Researcher: An arginine sits in a loop of our target, a CinA C-terminal domain-containing protein, facing a nanobody binder.

The target sequence is: MKTYSDIPEIVISKLLTAHRCTISVAESCTGGRIMDKLTNIPGSSDYFMGGVVAYSNEAKIRLLGVDESTLREHGAVSHAVAVEMARGVREKFVTDIGVSTTGIAGPTGGTSTKPVGLVYIGLSTPDFDTAYEFRFDGGRWLIKEHASIVAIQKVIEYLSTK

The starting nanobody is: DVQLVESGGGLVQAGGSLRLSCAASGFTFPRRLMYWGRQAPGKGREWVSGIGISGRSTYYASSVKGRFTISRDNAKNTLYLQMNNLKPEDTALYYCATNWKPGATGRRGPRYWGQGTQVTVSS

Structure prediction before any mutation:
């Protein structure tokens, strides 16, 4: 597999195909950017089964099965909610991998403990469920864009160790 | 190592029923999507059915829908295929598998599969 393009959606397409793995996506702060990037690749329906943009807590509960108590105790921008979103979408679309994003794109909505640019990326796989914490810079558009790229990169990292 | 061992095959008359089992080991079965596939003599692999990790989501090839039921027992690491109203065209080596596309037909085979159990349906 060549990576000379270094475009994440091309790299992930080759890895998902080689491993015969399927993926689904649950997006909040990224607004559909991950799904858009995946679908830019012709033939992506071979591995991308679908996803959910869950922009409200109600959508996270109703569409992804995020536990209401988890949202109440940890907030939507948290490790626990990111895990539950990734697991939920993986079950809903019946895929090998589920990936999620939840975070604060700004310019408002941050606090001292959860600042603007805080994003959790959830990953649910046959081997584990986890989430990764990131702090992105550059304003709303760049935070959304960078989080989307890094979410794809986390799946690439997982598949590359297999 | 992924190990998948099928059982329950045999000779059955058209219209009959069989229940296949697949014992899984060497991986975390409750976290894996599972599938049944089959291979008739002289033909390529055919995707038959798939099931989600909780057992609630199930998928079937159109040729078996309404006649076959996939299920799983995550506590026993076992996958099942209940086959009813069997037809001669169901004659094949049946195998359980993982790492395949849900709902796929005519695609490359799965990454992992068992040796299979023979099902022969006489007219």
């Amino acid at each position: 597999m060549k990576t000379y393009s270094d475009i994440p959606e091309i790299v992930i397409s080759k890895l998902l195909t080689a491993h015969r793995c399927t993926i689904s996506v649950a997006e909040s702060c990224t607004g559909g950017r991950i799904m858009d990037k995946l679908t830019n690749i012709p033939g992506s329906s071979d591995y991308f089964m679908g996803g959910v943009v869950a922009y409200s807590n109600e959508a996270k509960i109703r569409l992804l099965g995020v536990d209401e108590s988890t949202l109440r105790e940890h907030g939507a921008v948290s490790h626990a909610v990111a895990v539950e979103m990734a697991r939920g979408v993986r079950e809903k679309f019946v895929t090998d991998i589920g990936v999620s994003t939840t975070g604060i794109a700004g310019p408002t909505g941050g606090t001292s403990t959860k600042p603007v640019g805080l994003v959790y990326i959830g990953l649910s796989t046959p081997d584990f469920d986890t989430a990764y914490e990131f702090r992105f810079d550059g304003g709303r558009w760049l935070i959304k864009e960078h989080a989307s790229i890094v979410a794809i990169q986390k799946v690439i990292e997982y598949l590359s160790t297999k | 190592d992924v190990q998948l061992v099928e059982s329950g095959g045999g000779l059955v008359q058209a219209g009959g029923s069989l229940r296949l089992s697949c014992a899984a080991s060497g991986f975390t079965f409750p976290r894996r999507l599972m599938y049944w596939g089959r291979q008739a003599p002289g033909k390529g692999r055919e995707w038959v059915s798939g099931i989600g990790i909780s057992g609630r989501s199930t998928y079937y090839a159109s040729s078996v829908k309404g006649r076959f039921t996939i299920s799983r027992d995550n506590a026993k690491n076992t996958l099942y295929l209940q086959m009813n109203n069997l037809k001669p065209e169901d004659t094949a080596l049946y195998y359980c598998a993982t790492n395949w596309k849900p709902g796929a037909t005519g695609r490359r085979g799965p990454r992992y599969w068992g040796q299979g159990t023979q099902v022969t349906v006489s007219s």

How do they meet?

Modeller: Numbering each chain sequentially, without an antibody scheme, that arginine is target R20. The binder's CDR3 meets it along with target H19 and D46. CDR1 and CDR2 cover target R90, E91 and V94, and CDR1 also reaches target T125 to D129. All structures and outcomes here are computed predictions, so experiments might show otherwise.

Researcher: Is W100D/P110A in the binder expected to increase affinity?

Modeller: No, a large decrease is expected. Binder W100 grazed target R20, and the P110 backbone hydrogen-bonded to it. The variant has no reliable placement, and neither replacement can be blamed alone.

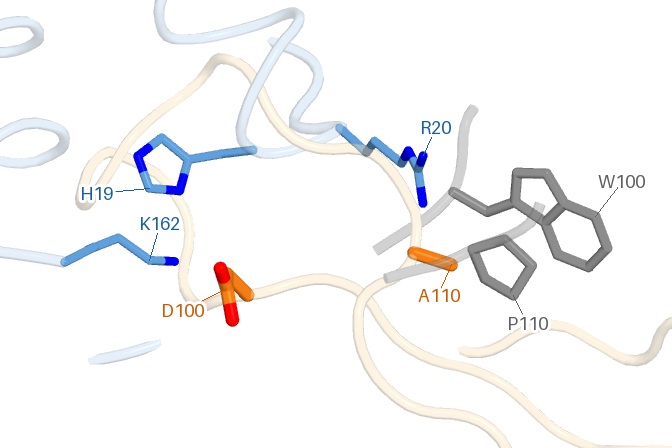
W100D/P110A is overlaid on the earlier pose near target H19 and R20, with old side chains gray, new ones orange and target residues blue. The close-ups each come from a single predicted structure, whose polar contacts are dashed; the text goes by what most predictions agree on, which may be fewer bonds.

Researcher: Does G52V/R108Q make a weaker predicted binder?

Modeller: Yes, it is predicted to be much weaker. Binder G52 brushed target V94, while R108 lay against the similarly charged target R20. Valine may be too bulky, or the arginine's packing may matter, but no dependable complex emerges to tell us.

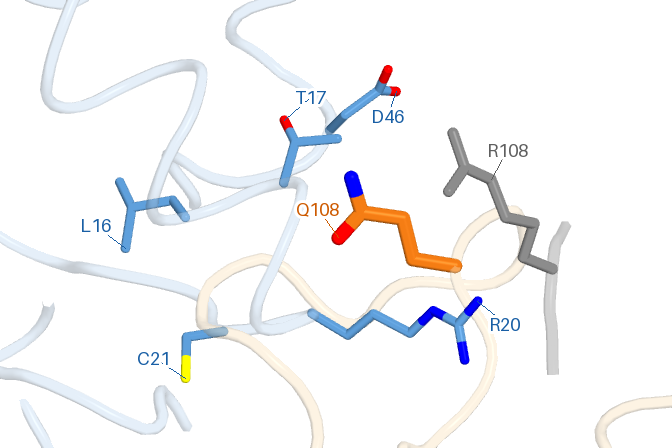
R108Q is overlaid on the earlier pose near target T17, R20 and D46.

Researcher: Does I53H/P102Q reduce modelled binding?

Modeller: Yes, modelled binding falls sharply. Binder I53 rested against target R90, and P102 lightly touched target T22 and V94. Both replacements add polarity, but the variant's position is too uncertain to reveal a cause.

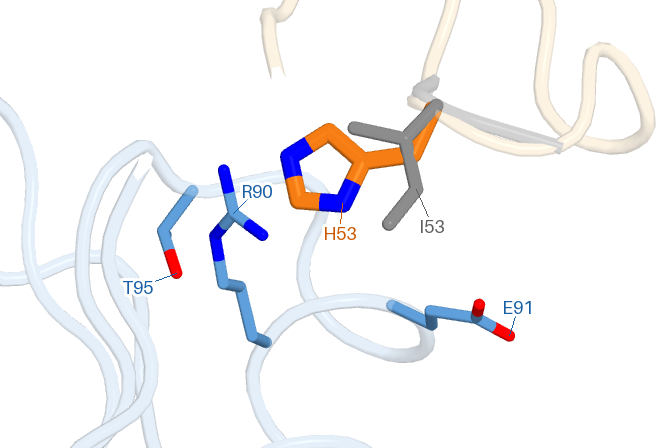
I53H is overlaid on the earlier pose near target R90, E91 and T95.

Researcher: Is the I53H/P110D variant predicted to hold on as well as the start?

Modeller: No, its predicted hold is far poorer, with no trustworthy pose. It alters both the isoleucine against target R90 and the proline bonded to target R20, so histidine's own effect remains unknown.

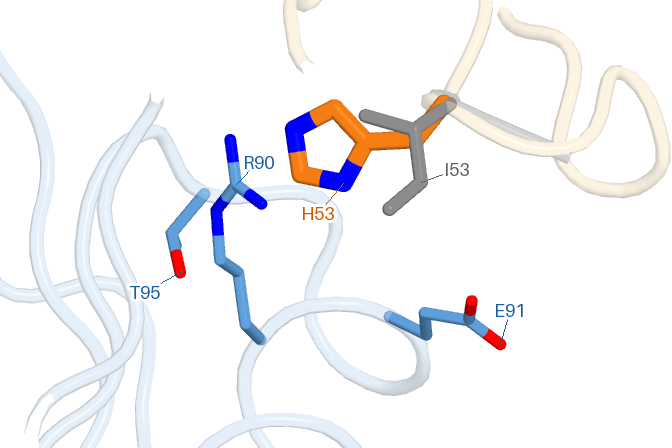
I53H, from I53H/P110D, is overlaid on the earlier pose beside target R90 and E91.

Researcher: Is P110Y alone expected to raise affinity?

Modeller: No, a steep drop is expected, without a clear binding arrangement. Tyrosine could in principle make the same backbone bond to target R20, so I infer that proline's ring helps shape CDR3. That fits the alanine and aspartate variants too.

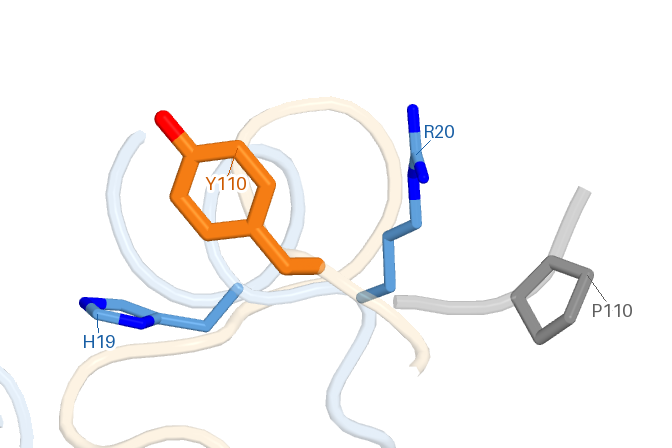
P110Y is overlaid on the earlier pose beside target H19 and R20.

Researcher: Does G109S/R111K weaken predicted binding?

Modeller: No, predicted binding is stronger, and this becomes the current lead. Binder S109 keeps the backbone bond to target R20. K111 retains arginine's hydrogen bond and packing with target H19 and adds packing against target R20, whose charge is no longer close to binder R108. Either effect could help, and the replacements cannot be separated.

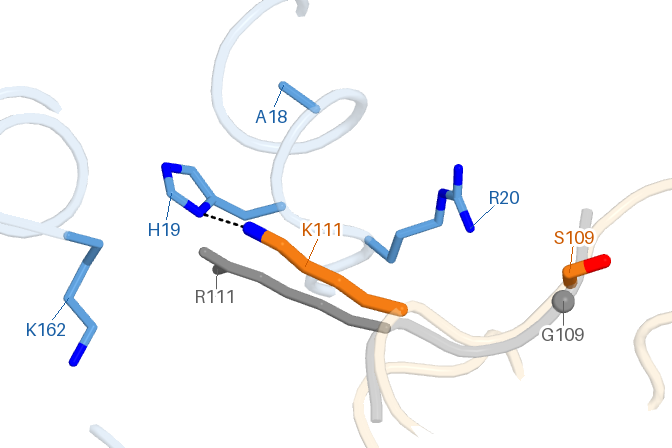
G109S/R111K is shown with target H19 and R20.

Researcher: Does L33V/A104Y reduce computed binding?

Modeller: No, computed binding increases, and both carry forward. Binder V33 keeps leucine's contacts with target V94 and T95 but loses target D96, while position 104 has no lasting contact before or after. Binder I53, S54 and R56 gain backbone hydrogen bonds to target E91, so perhaps the shorter valine lets CDR2 settle closer.

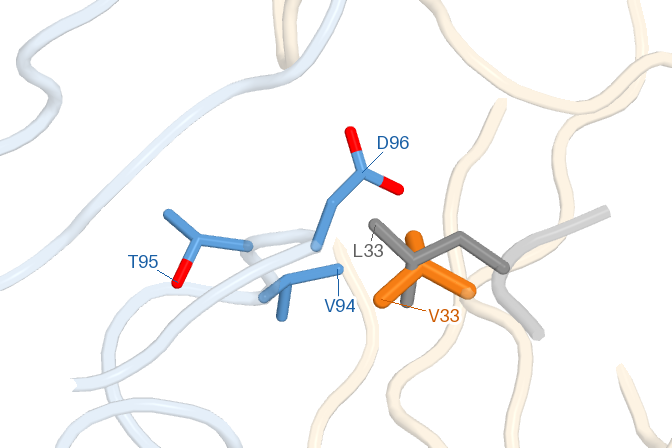
L33V is shown with target V94, T95 and D96.

Researcher: Is the I53W/P102D variant expected to hold on as well as the current lead?

Modeller: No, a far weaker hold is expected, with no reliable placement. Binder I53 lay against target R90, and P102 against target T22 and M49. Tryptophan may crowd the first site, or aspartate's charge may suit the second poorly.

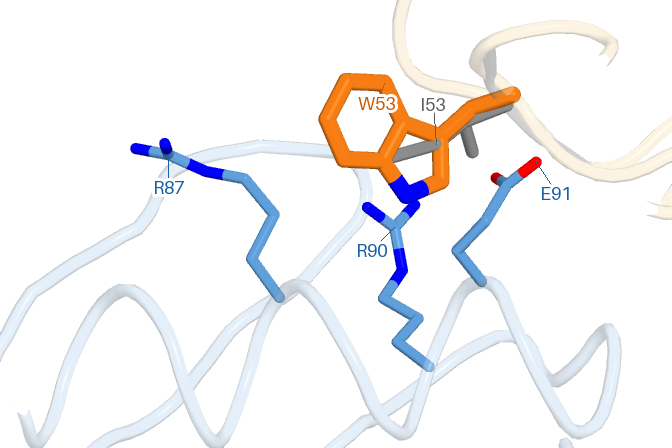
I53W is shown with target R87, R90 and E91.

Researcher: Is V33A expected to increase affinity?

Modeller: No, a large decrease is expected, and the pose becomes uncertain. Alanine's single methyl group probably cannot fill the space valine occupied against target V94 and T95.

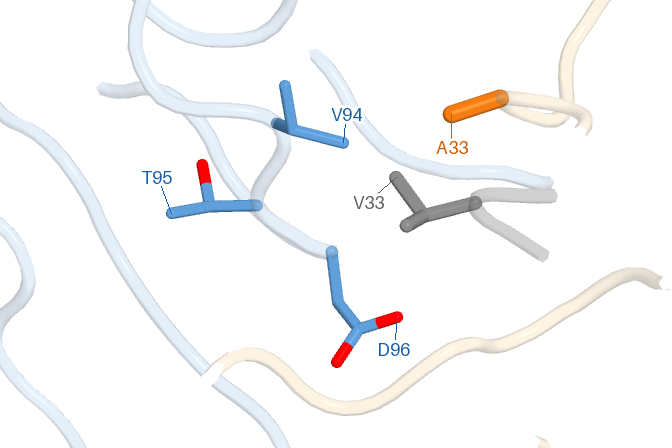
V33A is shown with target V94, T95 and D96.

Researcher: Does R31G/K101R make a weaker modelled binder?

Modeller: Yes, it is modelled as far weaker. Binder R31 formed a salt bridge with target D129, hydrogen-bonded to the backbone of target T125, P126 and F128, and packed along that stretch. Glycine keeps only the backbone bond to target R90. Binder R101 retains most of lysine's contacts but loses the salt bridge to target D46. Losing R31's network looks costlier, though it is not isolated.

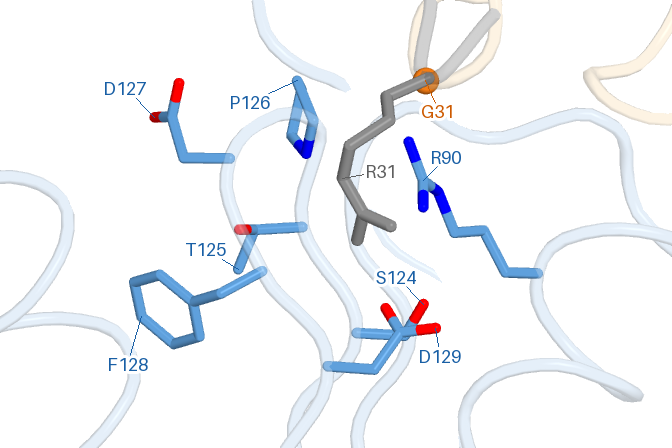
R31G is shown with target R90 and S124 through D129.

Researcher: Does S57Q/Y104A reduce predicted binding?

Modeller: No, predicted binding rises, making this the current lead. Binder S57 hydrogen-bonded to target E91; glutamine gives up those bonds but lies against both E91 and target V94. Binder R56 also loses its backbone bond, and position 104 returns to alanine, still without steady contact. Broader packing may outweigh the lost bonds, though removing tyrosine could contribute.

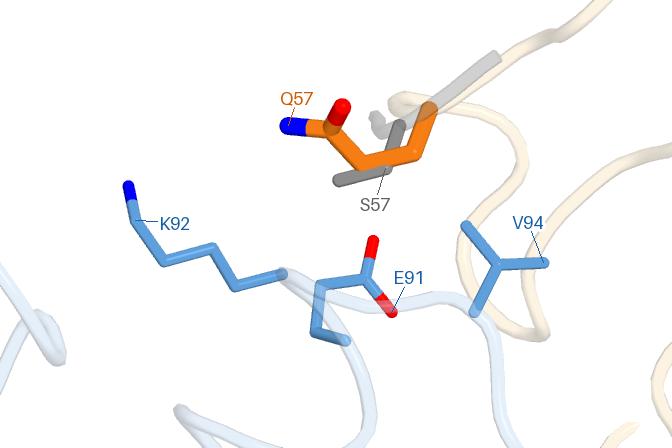
S57Q is shown with target E91, K92 and V94.

Researcher: Is the R108M variant predicted to hold on as well as before?

Modeller: No, its predicted hold is weaker. Arginine only skimmed target D46, whereas methionine rests against it, and binder R56 gains a salt bridge to target E91. These contacts do not explain the decline.

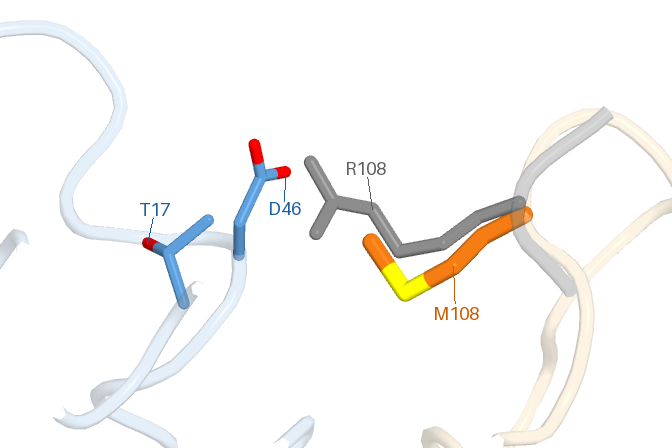
R108M is shown with target T17 and D46.

Researcher: Is P30S/V33A expected to improve affinity?

Modeller: No, a decrease is expected. Binder position 30 has no stable contact either way, while A33 keeps target V94 but loses T95. Binder N99 also stops packing against target R20. New contacts from binder Y35, Q57 and Y59 with target K92 or V94 apparently fail to compensate, again suggesting alanine is too small.

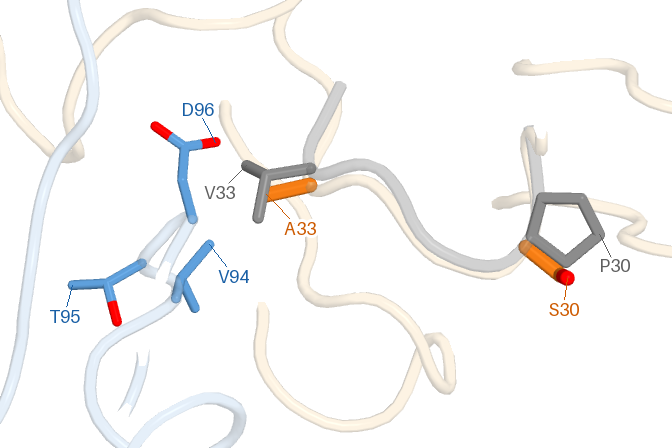
P30S/V33A is shown with target V94, T95 and D96.

Researcher: Does K101L make a weaker predicted binder?

Modeller: No, a stronger one is predicted, and it becomes the current lead. Lysine contacted target S45 and M49 and formed a salt bridge with target D46. Leucine instead nestles against target T17, R20, C21 and Y47. Binder W100 gains a backbone-to-backbone bond with target R20, binder A104 meets target D46, and binder R56 pairs with target E91. Burying a nonpolar side chain plausibly repays more than a salt bridge competing with water.

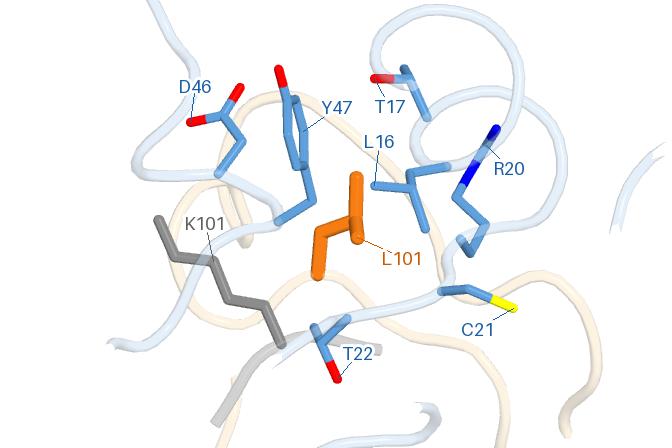
K101L is shown with target T17, R20, C21, D46 and Y47.

Researcher: Does Y35N/R56H reduce computed binding?

Modeller: Yes, computed binding drops. Binder N35 loses tyrosine's faint contact with target T22, and H56 merely brushes target E91, where arginine made a salt bridge. Histidine is shorter and mostly neutral, a likely cause, although Y35N may share responsibility.

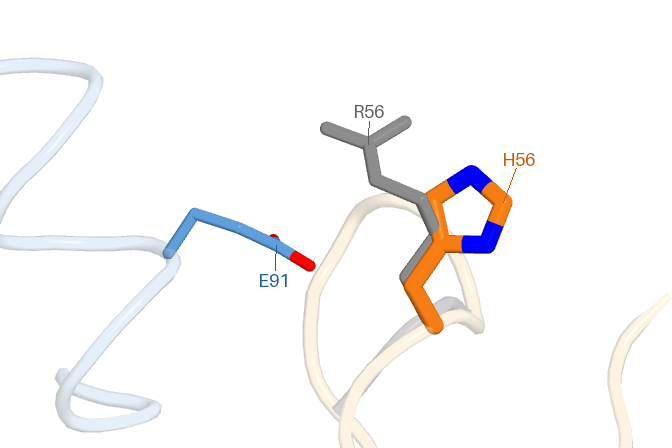
R56H is shown with target E91.

Researcher: Is the T28I/V33N variant expected to hold on as well as the current lead?

Modeller: No, a weaker hold is expected. Binder position 28 stays marginal near target P126. N33 hydrogen-bonds to the backbone of target V94 and T95 but loses valine's packing against T95. Binder I53 and A104 lose packing too. Polar bonds seem a poor substitute for a nonpolar fit here.

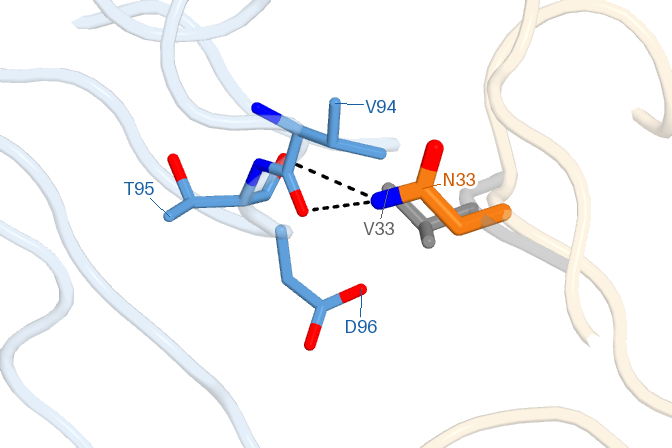
V33N is shown with target V94, T95 and D96.

Researcher: Which design ranks highest overall?

Modeller: The one carrying L33V/S57Q/K101L/G109S/R111K, predicted to bind far better than the start, with a confidently modelled interface.

Its sequence is: DVQLVESGGGLVQAGGSLRLSCAASGFTFPRRVMYWGRQAPGKGREWVSGIGISGRQTYYASSVKGRFTISRDNAKNTLYLQMNNLKPEDTALYYCATNWLPGATGRRSPKYWGQGTQVTVSS

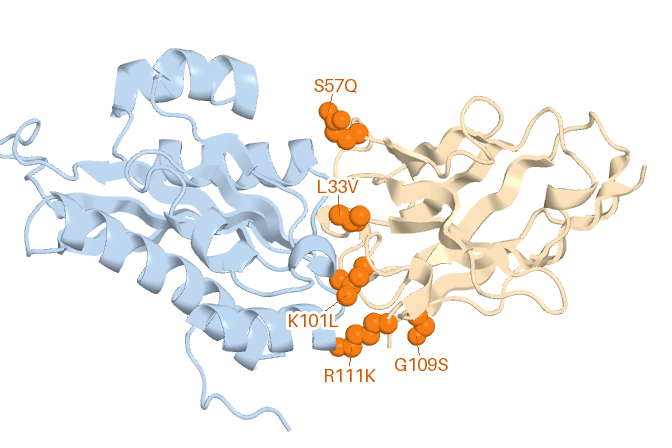
The final complex shows the target in pale blue, the binder in pale orange and side chains differing from the start as orange spheres.

Researcher: What does this target want from a binder?

Modeller: The predictions favor well-sized nonpolar side chains at two binder positions: valine at 33, against target V94 and T95, and leucine at 101, beside target C21 and Y47. Single replacements also support keeping binder P110 and R108.

With less certainty, since the evidence comes from paired replacements, they favor arginine at binder 31 for target D129 and the nearby backbone, isoleucine at 53 against target R90, arginine at 56 and glutamine at 57 around target E91, and serine at 109 with lysine at 111 along target H19 and R20.

They argue against making binder position 33 tiny or polar, stripping away those arginines, or assuming that an extra hydrogen bond or salt bridge is worth more than close packing.